Editing a nanobody against Spiruromorpha L-dopachrome isomerase

The target was L-dopachrome isomerase from Spiruromorpha: MPLITLASNVLASGFPTDFSVQFTKLMAELLGKPISRITLLVTPSAQLSRGATQDPTCLIVIKSIGSFSADKNIKYSGSISEFIKKTLNIDPAYCIIHFLDLNPEDIGCNGTTMKELMKK

The starting binder was a nanobody (VHH): EVQLVESGGGVVQPGRSLRLSCAASGFDIKFSTLHWVRQAPGKGLEWIGNILYGGITDYNPSLKSLVTISRDDSTNTLYLQMNSLRAEDTAIYYCARGGIDYESLEFPYWGKGTLVTVSS

Modelled complex:
């Protein structure tokens, strides 16, 4: 169950209309997870700075079960940064990504936990 | 329907080069993570490398100097260039689609493979 947030100081008008759908599809392909299991929150027009500047920036938090390692995270960062550069015109140096490994019992869904749902 | 079809295998002499193709249908390879995997006679599966969105590649360290993975987005085709072929490169070569995690080699989509025989 990937849980993803993206905040950016790029204005909402600077986002492609289908950005959330396209980014969800990319994350599904990278993580090897079904699109239906991905939850994405996009916050455009955020008061976000990097290095005390207002240069175009995004901050992405990617939470997932069993997806991350040092070597894999290098590849995720490269591919996501290229997508963000292409779609939002953000320099890869300003595409900041936090990878967080999740415990299935710490995720609530359908009135229960992902640990309970995964027993099937 | 997702399909992956390898081609370009056959008998080649040692020291020659060979390019394998993997024709993809039912999805857009531009946004997909695609892998090359081979199986030599009597051996297990060996991961060769992959290509991600943005053209980012990763390779098995033991093969890195001998192979190049590329794709043509306009023809939806994945390629494996192999150089300086040796008898130990005799194998069935597969393309596969899945997330970037290749440690288990448990991808949801595989081609049927193409046989490469390196023999004088």
């Amino acid at each position: 169950m990937p849980l993803i947030t993206l905040a950016s100081n790029v204005l909402a008008s600077g986002f492609p209309t289908d950005f959330s759908v396209q980014f969800t599809k990319l994350m599904a392909e990278l993580l090897g997870k079904p699109i239906s299991r991905i939850t994405l929150l996009v916050t455009p027009s955020a008061q976000l700075s990097r290095g005390a500047t207002q240069d175009p920036t995004c901050l992405i938090v990617i939470k997932s079960i069993g997806s991350f390692s040092a070597d894999k995270n290098i590849k995720y960062s490269g591919s996501i940064s290229e997508f963000i550069k292409k779609t939002l015109n953000i320099d890869p140096a300003y595409c900041i990504i936090h990878f967080l490994d999740l415990n299935p019992e710490d995720i609530g869904c359908n009135g229960t936990t992902m640990k309970e749902l995964m027993k099937k | 329907e997702v399909q992956l079809v390898e081609s370009g295998g056959g008998v080649v002499q040692p020291g020659r080069s060979l390019r394998l193709s993997c024709a993809a249908s039912g999805f857009d390879i531009k946004f997909s993570t695609l892998h090359w995997v081979r199986q030599a006679p009597g051996k297990g599966l060996e991961w060769i490398g992959n290509i991600l969105y943005g053209g980012i590649t990763d390779y098995n360290p033991s093969l890195k100097s001998l192979v190049t993975i590329s794709r043509d987005d306009s023809t939806n085709t994945l390629y494996l260039q192999m150089n300086s072929l040796r008898a130990e490169d005799t194998a069935i070569y597969y393309c596969a689609r899945g997330g970037i995690d290749y440690e288990s080699l448990e991808f949801p989509y595989w081609g049927k493979g193409t046989l490469v025989t390196v023999s004088s």

Residues were numbered sequentially along each chain, without an antibody scheme. The site lay mainly on two helical stretches of the target, Gln22 to Leu31 and Lys72 to Lys86. There, Leu26, Leu30, Tyr76 and Phe83 offered nonpolar surface among charged residues such as Glu29, Lys72 and Lys75. The binder's Leu52, Tyr53, Ile56 and Ile100 packed against this face, while its Asp58, Arg97 and Asp101 formed salt bridges.

Every gain, loss and unchanged result here was a computational estimate rather than a measurement, as was every structure. Each variant was compared with the baseline, the best design up to that point.

1. Ile56→Val in CDR2 made the nanobody less likely to bind, by the model. Isoleucine had rested on target Gly78 and Ser79. Valine, one carbon smaller, kept both and also touched target Lys75, to which binder Thr57 gained a backbone hydrogen bond. However, binder Ile100 lost its packing against target Leu30, which may have outweighed these additions. Ile56 was retained.

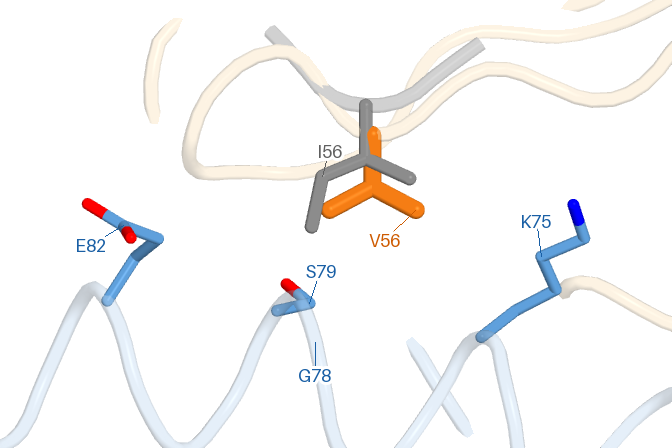
Ile56→Val, with the old side chain gray, the new one orange, and target Lys75, Gly78, Ser79 and Glu82 blue. Throughout, dashed lines are the polar contacts of just the one model drawn; the text counts only contacts that most of the models share.

2. With Ile56→His and Asp58→Tyr in CDR2, the modelled interface deteriorated sharply, and both edits were discarded. No reliable pose was found. Tyrosine could not replace the salt bridge from Asp58 to target Lys75, and histidine put a polar ring where isoleucine had met target Gly78 and Ser79. Either edit could have been responsible.

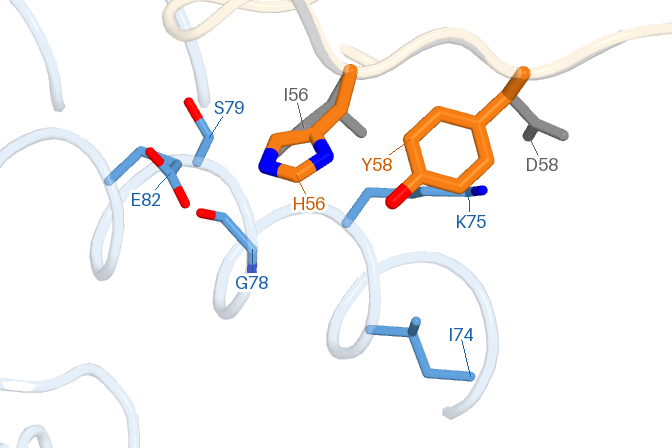
Ile56→His and Asp58→Tyr beside target Lys75, Gly78 and Ser79.

3. Gly99→Ser in CDR3 left predicted binding about the same. Both residues only grazed the target from Glu29 to Gly32. Nearby, binder Ser32 and Thr33 adjusted their contacts with target Glu29, while binder Ile100 lost its packing and backbone hydrogen bond with target Leu30. The rearrangement brought no net benefit, and glycine stayed.

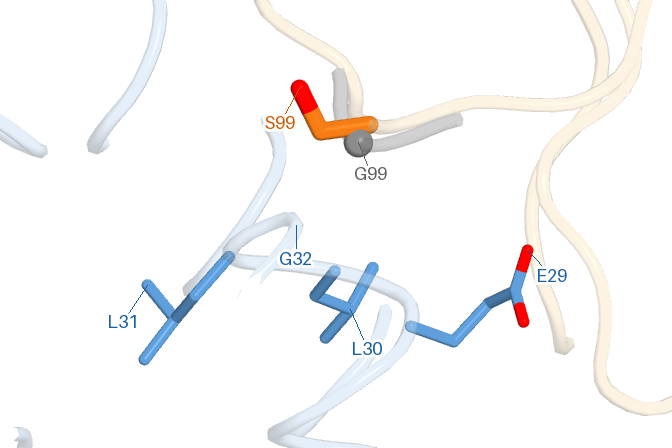
Gly99→Ser beside target Glu29, Leu30, Leu31 and Gly32.

4. Gly98→Glu in CDR3 made binding far less likely, by the model, and was dropped. Glycine had made only glancing contact with target Glu29, and the variant could not be placed with confidence. A long acidic side chain may have crowded the loop or repelled that glutamate.

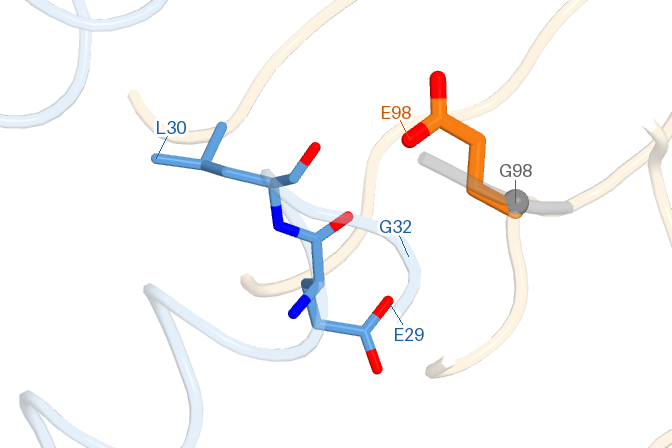
Gly98→Glu near target Glu29, Leu30 and Gly32.

5. Thr33→Val in CDR1 and Ile100→Ala in CDR3 together had little net effect on the modelled interface. Position 33 exchanged a hydrogen bond to the backbone of target Glu29 for packing against target Leu30. Alanine kept the backbone hydrogen bond to Leu30 but packed only against target Tyr76, whereas isoleucine had also reached Leu30, Lys72 and Lys75. Binder Ile56 and Thr57 picked up contacts with target Lys75. Gains and losses plausibly cancelled, and the baseline stood.

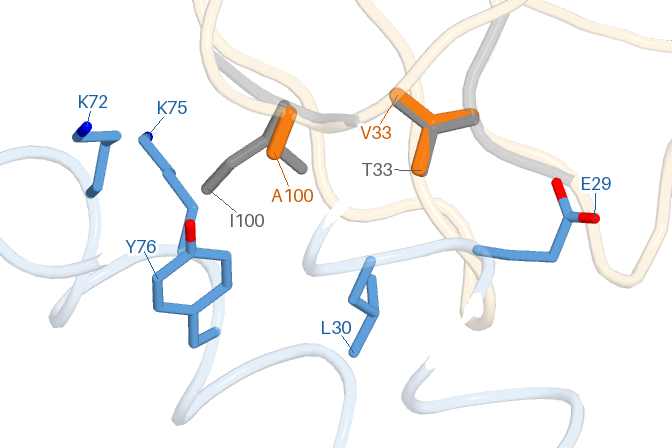
Thr33→Val and Ile100→Ala with target Glu29, Leu30, Lys72, Lys75 and Tyr76.

6. After Leu52→Ile and Tyr53→Phe in CDR2, the nanobody was much less likely to bind, by the model. Leucine had packed against target Leu30, Lys75 and Ser79. Tyrosine had lain against target Leu26, Glu82 and Phe83, with a backbone hydrogen bond to Ser79. Conservative as the edits looked, they left no dependable pose and were set aside. The shifted branch point, the missing hydroxyl or both may have spoiled the fit.

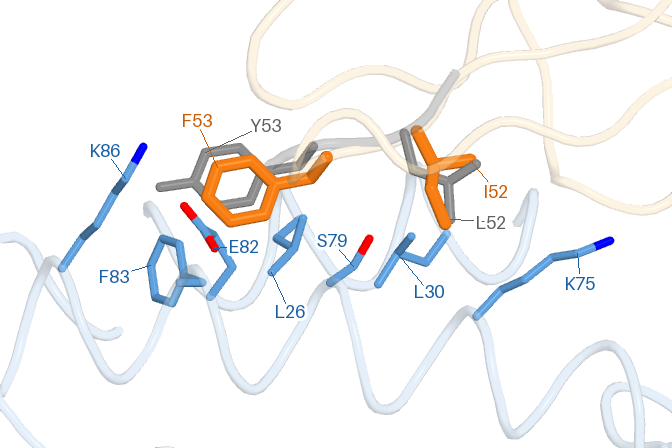
Leu52→Ile and Tyr53→Phe with target Leu26, Leu30, Lys75, Ser79, Glu82 and Phe83.

7. With Thr33→Val in CDR1 and Ile100→Val in CDR3, the modelled interface improved. Val33 again traded a hydrogen bond for nonpolar contact with target Leu30. Val100 preserved the backbone hydrogen bond to that leucine, along with packing against target Leu30, Lys72, Lys75 and Tyr76. This variant differed from variant 5 only at position 100, suggesting that a branched side chain filled the space better than alanine. Both edits entered the baseline.

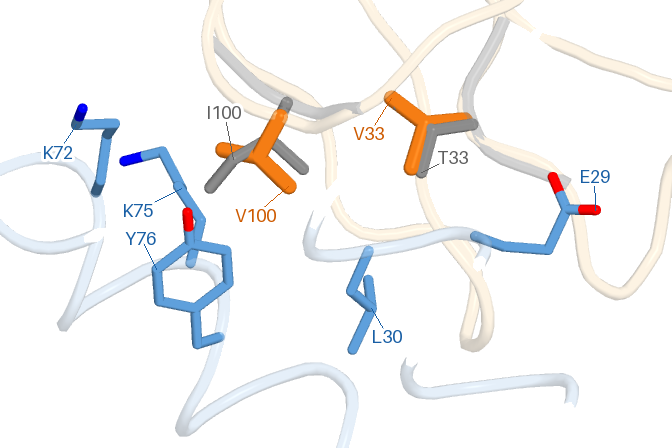
Thr33→Val and Ile100→Val with target Glu29, Leu30, Lys72, Lys75 and Tyr76.

8. Ser32→Lys in CDR1 and Tyr53→Phe in CDR2 greatly lowered the predicted likelihood of binding, and neither was kept. Serine only brushed target Glu29 in this baseline. Lysine offered a complementary charge, yet the pose became uncertain. Its length may have been hard to accommodate, or the tyrosine hydroxyl, also removed in variant 6, may have mattered.

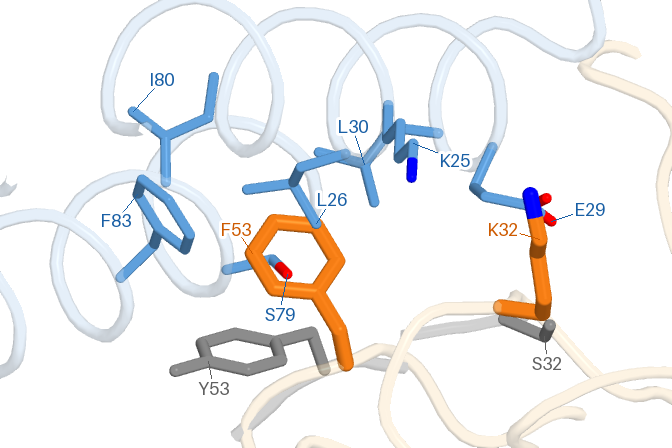
Ser32→Lys and Tyr53→Phe near target Leu26, Glu29, Ser79 and Phe83.

9. Val33→Phe in CDR1 and Val100→Met in CDR3 caused a large deterioration of the modelled interface. Both valines had packed against target Leu30, and their replacements gave no trustworthy pose. An aromatic ring and a longer chain probably overfilled this region, although their effects could not be separated. The valines remained.

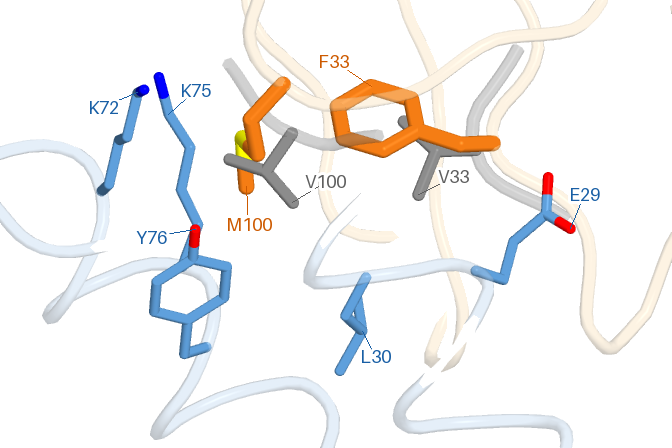
Val33→Phe and Val100→Met with target Glu29, Leu30, Lys72, Lys75 and Tyr76.

10. With Ser32→Gly in CDR1, the nanobody was about as likely to bind as before, by the model. Glycine, like serine, scarcely met target Glu29, while binder Phe31 gained packing against target Leu26. The serine side chain appeared dispensable, but the edit was not adopted.

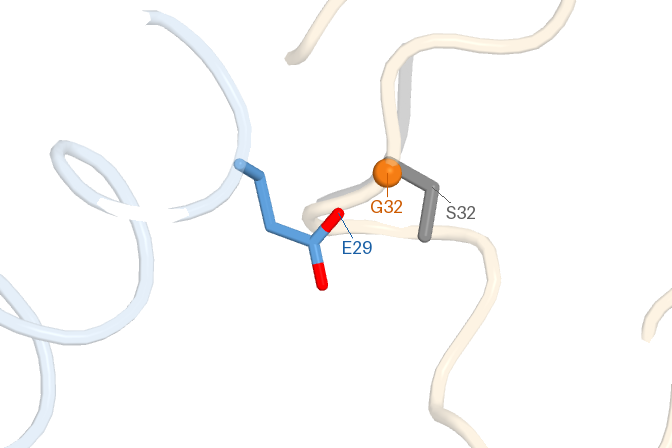
Ser32→Gly beside target Glu29.

11. Tyr53→Arg in CDR2 made the modelled interface deteriorate severely, leaving no reliable pose. Tyrosine had covered target Leu26, Glu82 and Phe83. Although arginine might have paired with the glutamate, a flexible, charged chain was probably a poor substitute for a ring against the two hydrophobic residues. Tyr53 was retained.

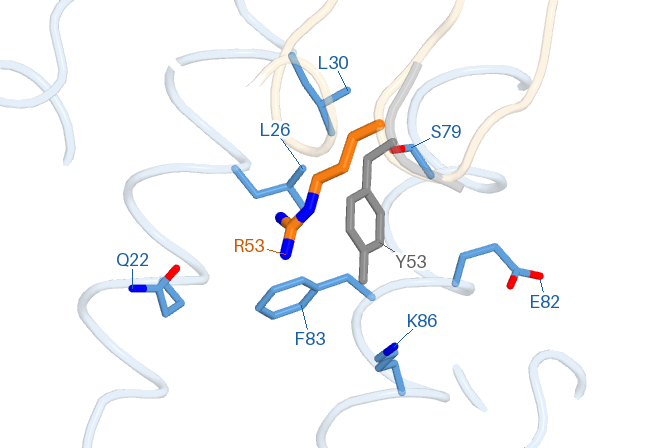
Tyr53→Arg near target Leu26, Ser79, Glu82 and Phe83.

12. Ile29→Phe in CDR1 made the nanobody more likely to bind, by the model. Neither residue touched the target consistently. However, binder Asp28 gained a salt bridge to target Lys25, and binder Phe31 gained packing against target Gln22 and Lys25, while binder Ile56 lost its packing against target Ser79. The larger side chain may have acted indirectly, settling CDR1 so that its neighbours met the helix. Phe29 was carried forward.

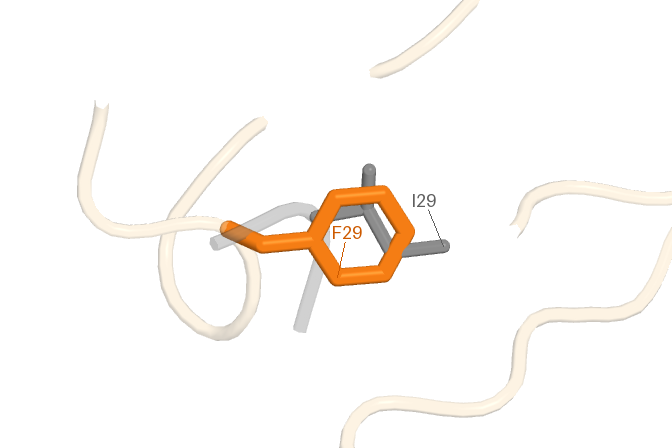
Ile29→Phe in the binder, with no target residue close enough to be drawn.

13. Following Asp28→Gln and Ser32→Tyr in CDR1, binding became far less likely, by the model, and the pair was rejected. The complex could not be modelled with confidence. Glutamine lacked the charge that had paired Asp28 with target Lys25, and tyrosine added bulk near target Glu29. As in variant 8, a large residue at position 32 was suspect but had not been tested alone.

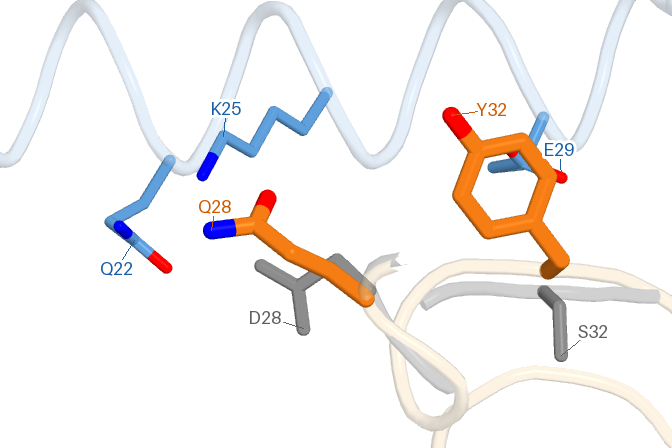
Asp28→Gln and Ser32→Tyr near target Gln22, Lys25 and Glu29.

14. With Phe31→Tyr in CDR1 and Tyr53→Gly in CDR2, the modelled interface deteriorated greatly. Phe31 had packed against target Gln22, Lys25, Leu26 and Phe83, sharing the last two with binder Tyr53. Removing the ring at 53 probably uncovered part of this patch, though the added hydroxyl at 31 could also have interfered. No convincing pose emerged, and the baseline was unchanged.

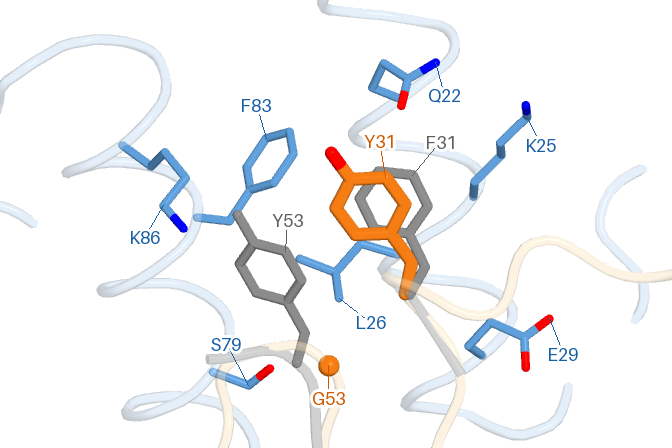
Phe31→Tyr and Tyr53→Gly near target Gln22, Lys25, Leu26 and Phe83.

15. Phe31→Glu in CDR1 left the nanobody much less likely to bind, by the model, and without a settled pose. Glutamate might have attracted target Lys25, but it replaced a ring that had also covered target Leu26 and Phe83. This single edit suggested that nonpolar packing mattered more here than charge pairing. Phe31 stayed.

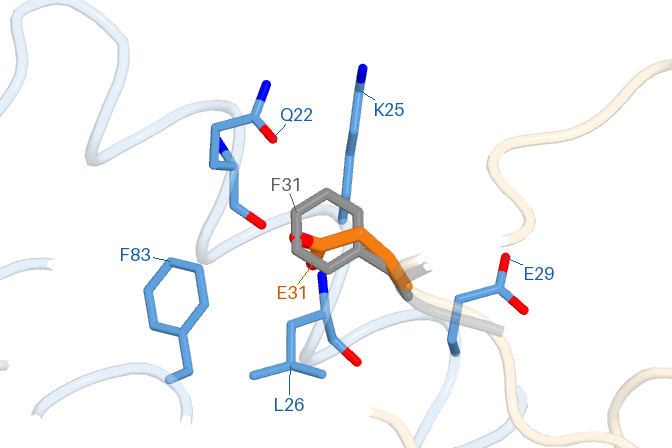
Phe31→Glu near target Gln22, Lys25, Leu26, Glu29 and Phe83.

16. After Arg97→Gln in CDR3, the modelled interface deteriorated. The salt bridge to target Glu29 became a hydrogen bond, and binder Val100 lost its packing against target Lys75. New contacts from binder Ile56 and Thr57 to that lysine, and from Ile56 to target Ser79, did not compensate. The positive charge apparently contributed something that a neutral amide could not, and arginine was kept.

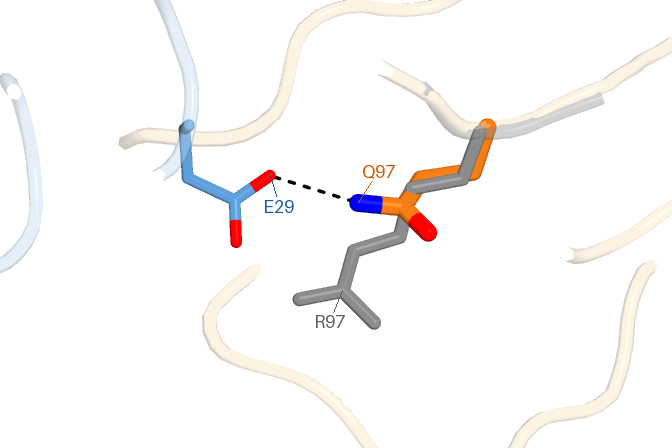
Arg97→Gln beside target Glu29.

17. Ser32→Gly in CDR1 and Glu106→Asn in CDR3 made binding more likely, by the model, and both were adopted. Position 32 still only skimmed target Glu29, and position 106 had no persistent target contact before or after. Packing appeared elsewhere, from binder Asp28, Val33 and Ile56 to target Lys25, Glu29 and Ser79, respectively. Ser32→Gly alone had been neutral, but on an earlier baseline, so the gain could not be assigned to Asn106. The contacts did not reveal how the edits produced it.

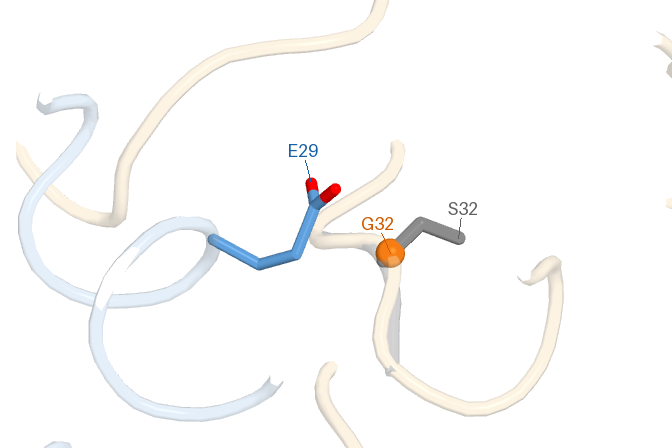
Ser32→Gly beside target Glu29.

The best design overall was variant 17: EVQLVESGGGVVQPGRSLRLSCAASGFDFKFGVLHWVRQAPGKGLEWIGNILYGGITDYNPSLKSLVTISRDDSTNTLYLQMNSLRAEDTAIYYCARGGVDYESLNFPYWGKGTLVTVSS

It carried Ile29→Phe, Ser32→Gly, Thr33→Val, Ile100→Val and Glu106→Asn. By the model, it was far more likely to bind than the starting nanobody, and its interface was predicted with confidence.

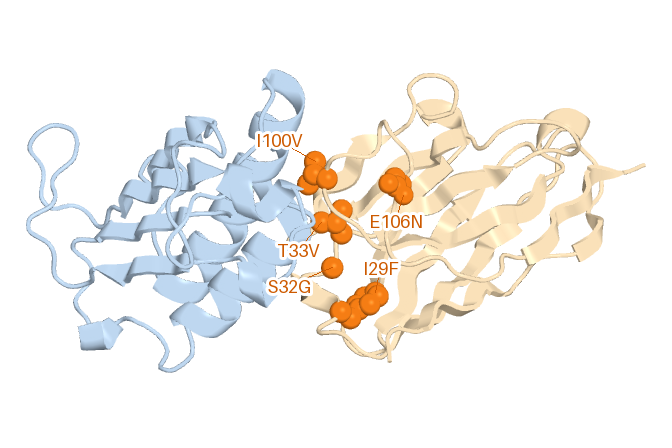
The whole final complex, with the target pale blue, the binder pale orange and the side chains that differ from the start as orange spheres.

Against this target, the predictions favored nonpolar packing bordered by complementary charges. The binder's aromatic Phe31 and Tyr53 covered target Leu26 and Phe83. Its aliphatic Val33, Leu52 and Val100 gathered around target Leu30, and its Ile56 lay over target Gly78 and Ser79. Aspartates at binder positions 28, 58 and 101 paired with target Lys25, Lys75 and Lys72, respectively, while binder Arg97 paired with target Glu29. Away from the main contacts, the predictions favored binder Phe29 and the combination of Gly32 with Asn106.

They argued against replacing either interface ring with a charged side chain, neutralizing Arg97, shortening Ile56 or putting glutamate at binder position 98. Paired edits also cautioned, less specifically, against bulk at binder positions 32, 33 and 100, losing the acids at 28 and 58, and even conservative changes at 52 and 53.